# Editing a minibinder against RsfS

RsfS is a bacterial ribosomal silencing factor, which keeps the large and small ribosomal subunits from joining. The target here is the version from Legionellales.

Target sequence: MSEQPLLLKKLVKALDDNQAIDIVTINVTQQTSVTDYMVICSGRSSRHVKAIAELVIEKMKAEGLKALSQNGLETGEWVLVDFGDFVLHVMLADIRSFYNLEGLWQNPSNN

Starting binder, 74 residues: MYEKLRKLIEKIEDEEDRKAALAGVDKLEKNKDNPQYADVVDKAADFLKKMKEQGASSRMALIVITAYTEFLPQ

The two are predicted to dock like this:
Amino acid sequence: MSEQPLLLKKLVKALDDNQAIDIVTINVTQQTSVTDYMVICSGRSSRHVKAIAELVIEKMKAEGLKALSQNGLETGEWVLVDFGDFVLHVMLADIRSFYNLEGLWQNPSNN
Amino acid sequence: MYEKLRKLIEKIEDEEDRKAALAGVDKLEKNKDNPQYADVVDKAADFLKKMKEQGASSRMALIVITAYTEFLPQ
């Protein structure tokens, strides 16, 4: 059995097909029970961020995974999409670097 | 500033989610003057305010607050 859910793999492929940048998946089941995976990526512009989010929401709906909620589409600076077992962040690179959410969970080289 | 965050969080209908979010805010406030954590605390408080102002769900707020408070001392 795969270590990643099939729907998570489909989400990542949908992001890649829409040219999302630096896609990171983080398994957060050991830190919280509210969701299983945090998925973080960037867009080149606010227009691109909005497009990634909108197209991926529609693609995942076609795959049988309907978003529970979404926020930030209006500005395109930081779009949050709640898929239940996955939470997607699509962000401008500057916004992503400032908040550094993946650094907090991964702690890749930090003491 | 933390009292404003608590007032926004008290509007969360689910009791379990509300309690978890309030605990996270308590951890933020407890650590706000600790030089080791001050930057993380400031960013978390700012992000939570922006999320709630945009109408983000209680579930999204809980996810973010747990992410920022996971490594804070109790």

The site spans a face of the target's strands, including Trp78, Leu80 and Asp82, a loop around Val34, and a helical stretch bearing Phe98, Tyr99, Leu104 and Trp105. The binder meets it mainly with its third and fourth helices.

All structures and effects on binding are computed, not measured: they reflect how a structure prediction model judges the interface. Each candidate is made from the running best and compared with it, and every edited residue belongs to the binder.

## Helix 3 and the target's aromatic residues

The first candidate has leucine in place of both Lys43 and Phe47, which is predicted to be deleterious. Originally, Lys43 lies against target Phe98 and hydrogen-bonds to its backbone, while Phe47 rests on target Trp78 and Tyr99. Leucine's side chain cannot donate that bond, but the candidate has no reliable modelled placement, so the cause stays uncertain.

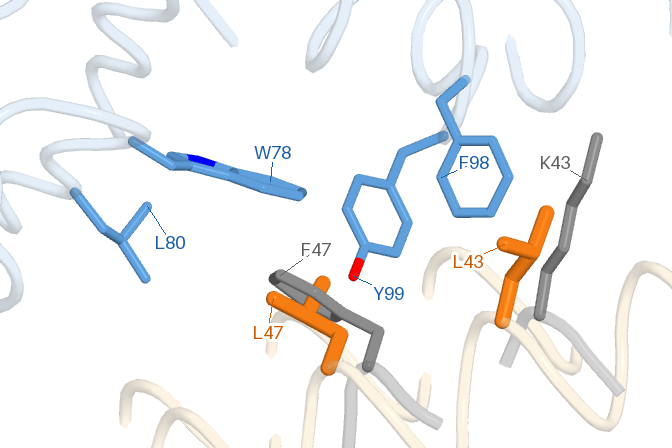
Leucines in place of Lys43 and Phe47 near target Trp78, Phe98 and Tyr99, with old side chains gray, new ones orange and target residues blue. Here and below, any dashes link polar atoms that lie close in one sampled model; the text follows the consensus of the predictions, so the two can differ.

Alanine in place of Phe47, with histidine in place of Glu70, is predicted to be beneficial. Small as it is, alanine still touches target Trp78 and Tyr99, suggesting that no ring is needed there. His70 keeps the contact with target Gln31 and adds one with Trp105. Either edit could be responsible, and both enter the running best.

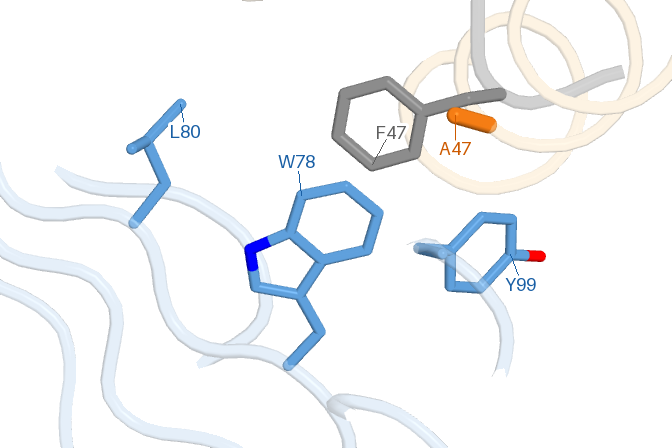
Alanine in place of Phe47, beside target Trp78, Leu80 and Tyr99.

## Helix 4 and its surroundings

Next come glutamate in place of Asp46, leucine in place of both Ala56 and Arg59, and valine in place of Phe71. The predicted effect is neutral. Position 46 loses its hydrogen bond to target Tyr99, position 59 gives up its salt bridge to target Asp82, and position 71 shifts from target Leu104 to Pro108. New hydrogen bonds to target Asn71 and Trp78 may compensate. The running best stands.

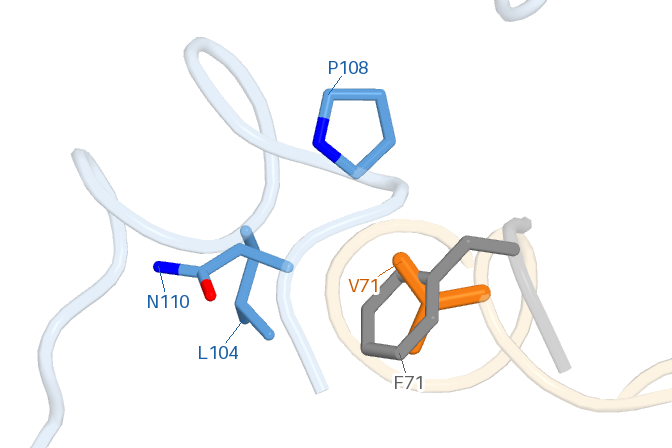
Valine in place of Phe71, with target Leu104, Pro108 and Asn110.

Leucine in place of Ala67 is also predicted to be neutral, and is not kept. The backbone hydrogen bond to target Trp105 survives, and the larger side chain now leans on target Met38 and Trp105. There is evidently room for it, but added contact does not always improve a prediction.

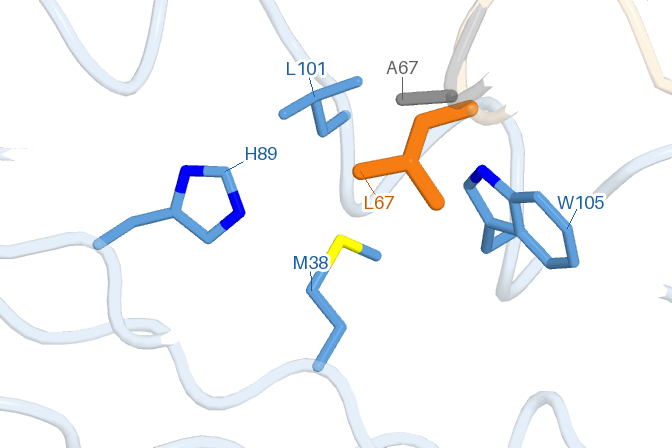
Leucine in place of Ala67, among target Met38, His89, Leu101 and Trp105.

A predicted benefit follows from isoleucine in place of Met60 and valine in place of Ile63. Ile60 covers the same target residues as methionine: Ser69, Gln70, Asn71 and Leu80. Val63 stays on target Leu80 and Val87 but leaves Asp82. A less flexible side chain at 60 may fit the strands at lower cost, though the contacts do not settle this. Both edits are carried forward.

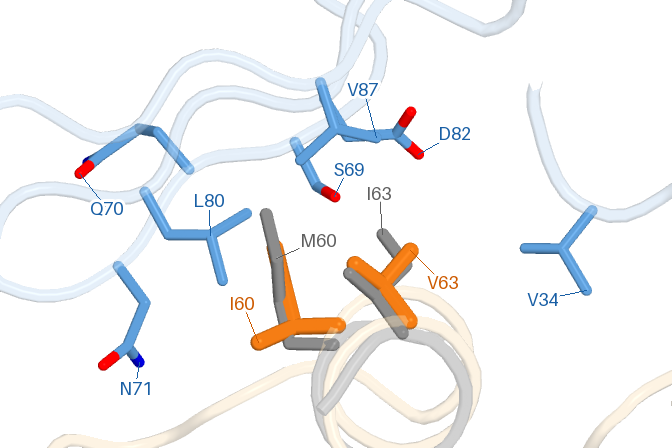
Isoleucine in place of Met60 and valine in place of Ile63, near target Ser69, Asn71, Leu80 and Val87.

With tryptophan in place of Lys43 and glutamine in place of Ala56, the candidate is predicted to be strongly deleterious. Lys43 had bonded to the backbone of target Phe98 and lain along Phe98 and Tyr99, whereas Ala56 only grazed target Asn71. As with the earlier replacement of Lys43, the model cannot place the binder with confidence. That casts suspicion on losing the lysine, although neither candidate changes it alone.

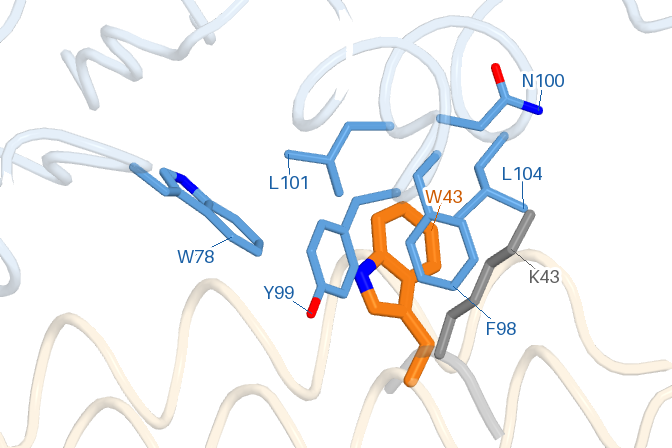
Tryptophan in place of Lys43, laid onto the earlier design's pose near target Phe98 and Tyr99.

On its own, serine in place of Ala67 is predicted to be beneficial and joins the running best. Alanine bonded to target Trp105 through its backbone, while serine's side chain both hydrogen-bonds to that residue and sits against it. Nearby, binder Thr66 gains contact with Trp105, and binder His70 bonds to the backbone of target Leu104. A small hydroxyl appears to suit this spot better than leucine's bulk.

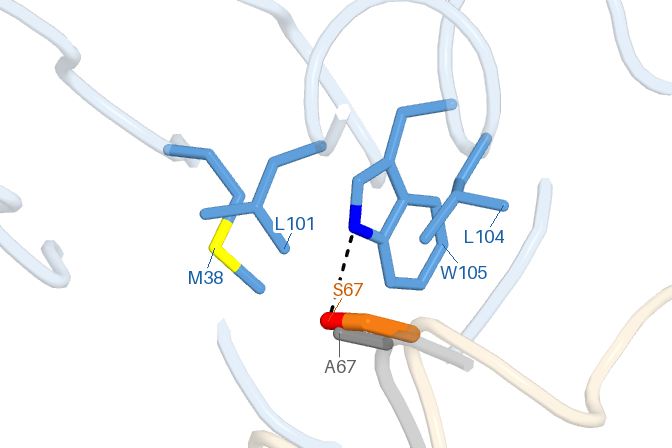
Serine in place of Ala67, with target Met38, Leu101, Leu104 and Trp105.

Another candidate combines isoleucine in place of Ala47, histidine in place of both Ala56 and Arg59, and leucine in place of Phe71. The prediction is strongly deleterious. No dependable arrangement emerges, so new contacts cannot be read. Histidine lacks arginine's reach toward target Asp82, yet an earlier candidate lost that salt bridge with a neutral result. Crowding of target Trp78 and Tyr99 by Ile47 is another possibility.

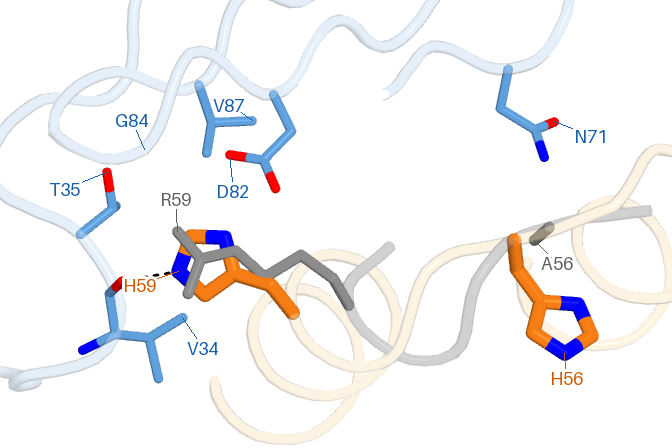
Histidines in place of Arg59 and Ala56, near target Val34, Asn71, Asp82 and Gly84.

## Around target Leu80, Leu104 and Trp105

Glutamine in place of Val40 is predicted to be deleterious. Valine only brushed target Leu104, and glutamine reaches instead to Asn111 at the target's very end, while binder Met51 loses touch with target Leu80. A contact with a probably mobile tail may be worth little.

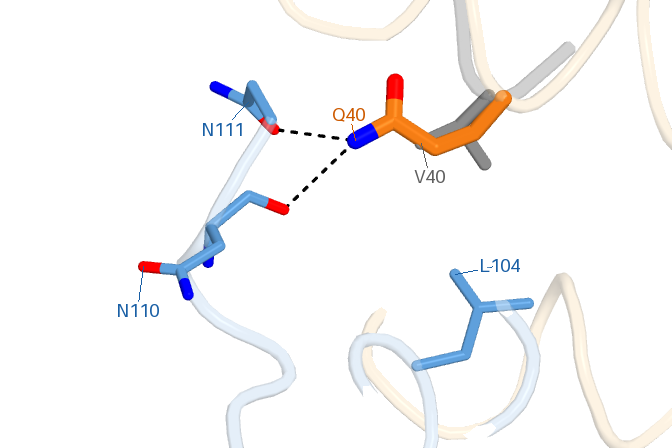
Glutamine in place of Val40, with target Leu104, Asn110 and Asn111.

For aspartate in place of Val64, the predicted effect is strongly deleterious. Valine made only slight contact with target Leu80, and aspartate makes little more, skimming Leu80 and His89. Binder Tyr68 also loses its bond to the backbone of target Tyr99. A likely explanation is the cost of keeping a charge partly out of water beside a nonpolar surface.

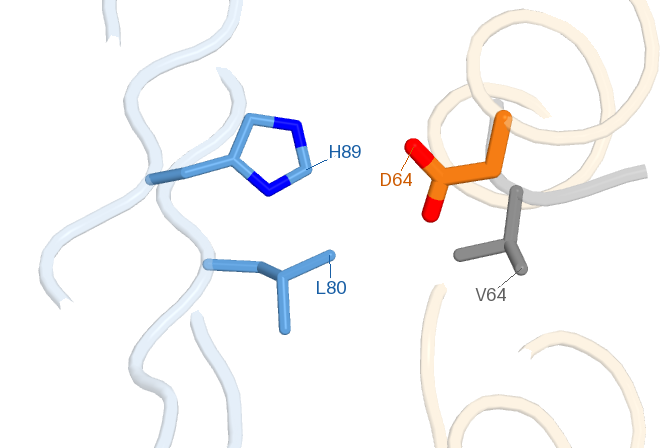
Aspartate in place of Val64, beside target Leu80 and His89.

Glycine in place of Ser67 is likewise predicted to be strongly deleterious. Both the hydrogen bond and the close fit to target Trp105 vanish, leaving faint contact with Leu104 and Trp105. Since alanine and leucine also lack a hydroxyl, glycine's missing side chain and its tendency to loosen helices probably add to the loss.

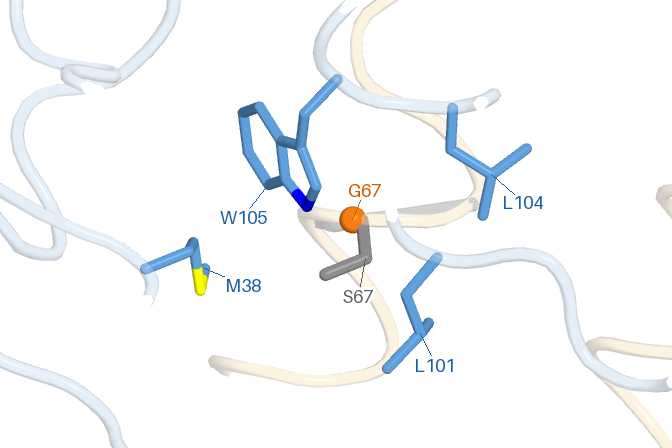
Glycine in place of Ser67, with target Met38, Leu101, Leu104 and Trp105.

The next candidate has phenylalanine in place of Tyr37, alanine in place of Gln54, isoleucine in place of Ala56 and serine in place of Thr66. Together they are predicted to be strongly deleterious. Position 54 loses its hydrogen bond to target Asn71, and Ser66 hardly reaches target Thr32, Val34 and Trp105, all of which threonine contacted. Positions 37 and 56 contribute little contact before or after, so the other two edits are the more visible suspects.

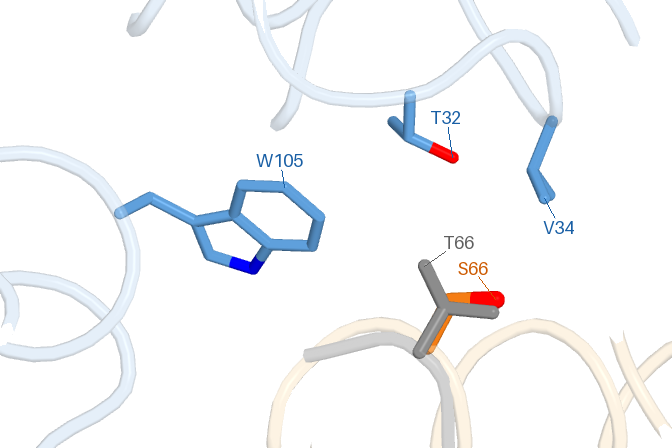
Serine in place of Thr66, near target Thr32, Val34 and Trp105.

Pairing glutamine in place of Val40 with valine in place of Thr66 gives a deleterious prediction. This time Gln40 lies on target Leu104, and Val66 keeps target Val34 and Trp105 but loses Thr32. Binder His70 and Phe71 both lose their contacts with Leu104, which may offset what glutamine adds.

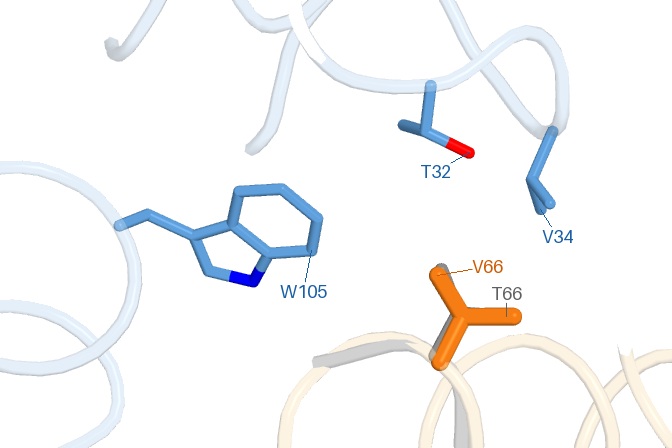
Valine in place of Thr66, with target Thr32, Val34 and Trp105.

When valine in place of Thr66 comes with lysine in place of Gln36, the result is predicted to be neutral. Position 36 has no lasting target contact either way. Val66 touches only target Val34, and binder Ser67 bonds to target Trp105 through its backbone instead of its side chain. Small gains at target Tyr99 and Asn71 may balance this. The running best is unchanged.

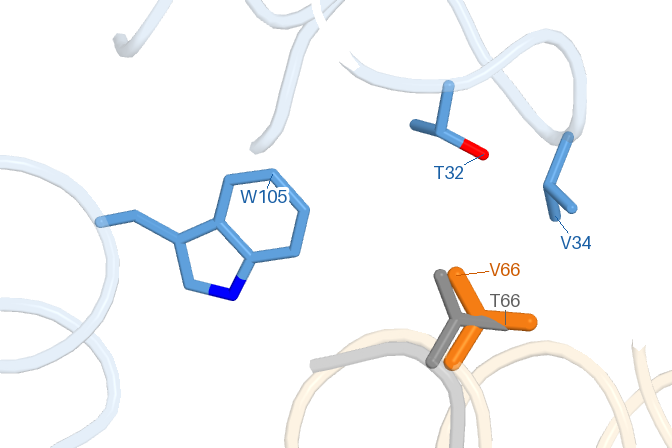
Valine in place of Thr66, shown against target Thr32, Val34 and Trp105.

## Across both helices

Glutamine in place of Val40, isoleucine in place of Val63, serine in place of Thr69 and asparagine in place of Phe71 are jointly predicted to be beneficial. Gln40 settles on target Leu104 as binder residue 71 largely withdraws from it, so the two may be trading space. The restored Ile63 spans target Leu80, Asp82 and Val87, where valine was touching Met38 and Val87. Binder residue 69 stays clear of the target. All four are kept, including a glutamine that was unfavorable alone.

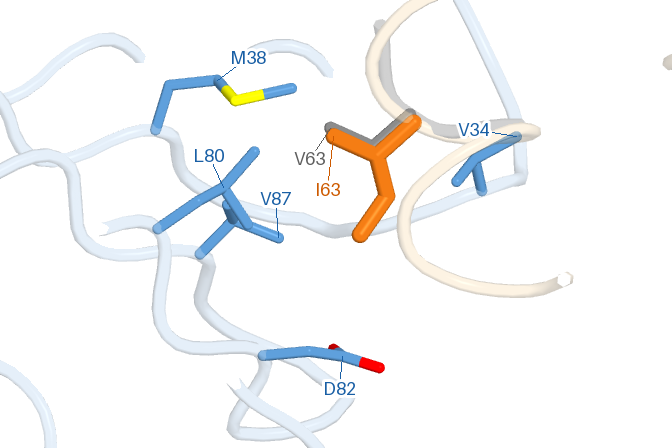
Isoleucine in place of Val63, among target Met38, Leu80, Asp82 and Val87.

Also predicted to be beneficial is a candidate with lysine in place of Gln36, isoleucine in place of both Ala45 and Lys52, and valine in place of Thr66. Positions 36, 45 and 52 make no consistent target contact, and Val66 retains target Val34 while losing Thr32 and Trp105. The contacts do not explain the gain, which might arise within the binder's own fold. This becomes the running best.

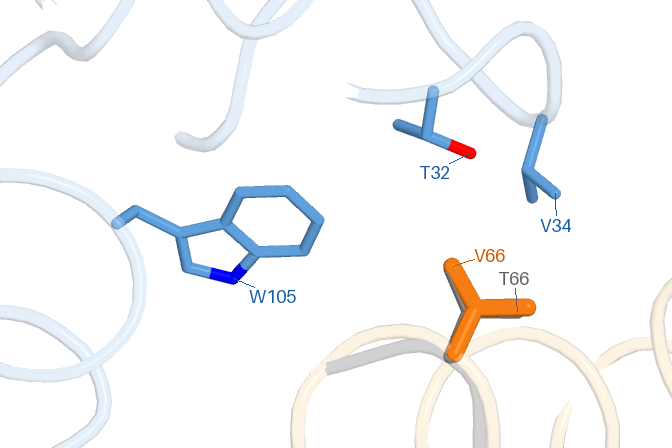
Valine in place of Thr66, alongside target Thr32, Val34 and Trp105.

Isoleucine in place of Met51, threonine in place of Arg59, glutamine in place of Ile60 and valine in place of Ile63 make a strongly deleterious set in the prediction. Position 51 loses target Asn71. Thr59 gives up the salt bridge to target Asp82 and the bonds to the backbones of Val34 and Gly84, and Val63 leaves target Leu80 and Asp82. Gln60 forms hydrogen bonds with target Ser69 and Gln70, apparently too little to repay these losses.

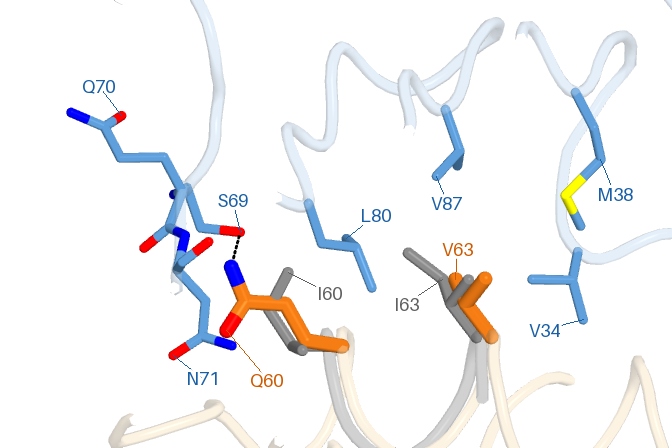
Glutamine in place of Ile60 and valine in place of Ile63, near target Ser69, Gln70, Leu80 and Val87.

Leucine in place of Ala47, with phenylalanine in place of Tyr68, is predicted to be deleterious. Both keep their nonpolar contacts, but Phe68 lacks the hydroxyl that bonded to the backbone of target Tyr99. Binder Asp46 and Lys50 lose their bonds to Tyr99 too, perhaps because Leu47 takes up more room. The edits' separate shares are unknown.

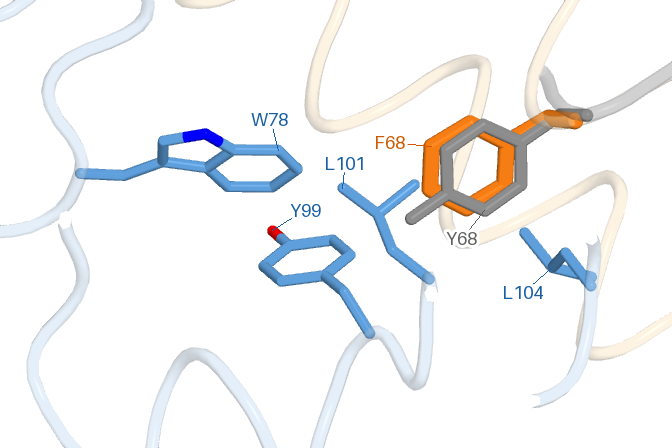
Phenylalanine in place of Tyr68, with target Trp78, Tyr99, Leu101 and Leu104.

## What RsfS wants from a binder

The best design overall is the candidate that introduces Ile45 and Ile52. It has a confidently modelled interface and is predicted to be a large improvement on the start.

Its sequence: MYEKLRKLIEKIEDEEDRKAALAGVDKLEKNKDNPKYADQVDKAIDALKKMIEQGASSRIALIVIVSYSHNLPQ

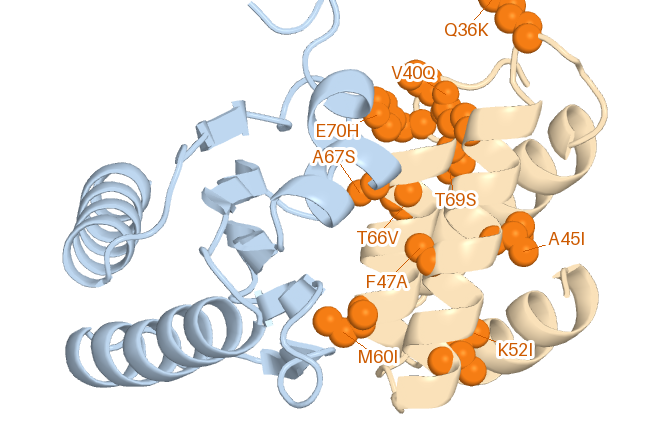
The final complex, with the target pale blue, the binder pale orange and side chains that differ from the start as orange spheres.

Around target Phe98 and Tyr99, the predictions favor hydrogen bonds from binder Lys43, Asp46, Lys50 and Tyr68, with a small alanine at 47. Over the target's strands, they favor nonpolar side chains: binder Met51 on Trp78, Ile60 and Ile63 on Leu80, and Val64 nearby. Binder Arg59 pairs with target Asp82, although one candidate does without it at no predicted net cost, and binder Leu62 and Val66 cover target Val34. At target Trp105, the clearest single-edit gain is serine at 67, with binder His70 alongside.

The predictions argue most directly against aspartate at 64 and glycine at 67. Replacing Lys43, enlarging Ala47 or removing the hydroxyl of Tyr68 also looks risky, though that evidence comes from combined edits. Glutamine at 40 and valine at 66 are favored only in certain combinations, so they are best judged together with the rest of the design.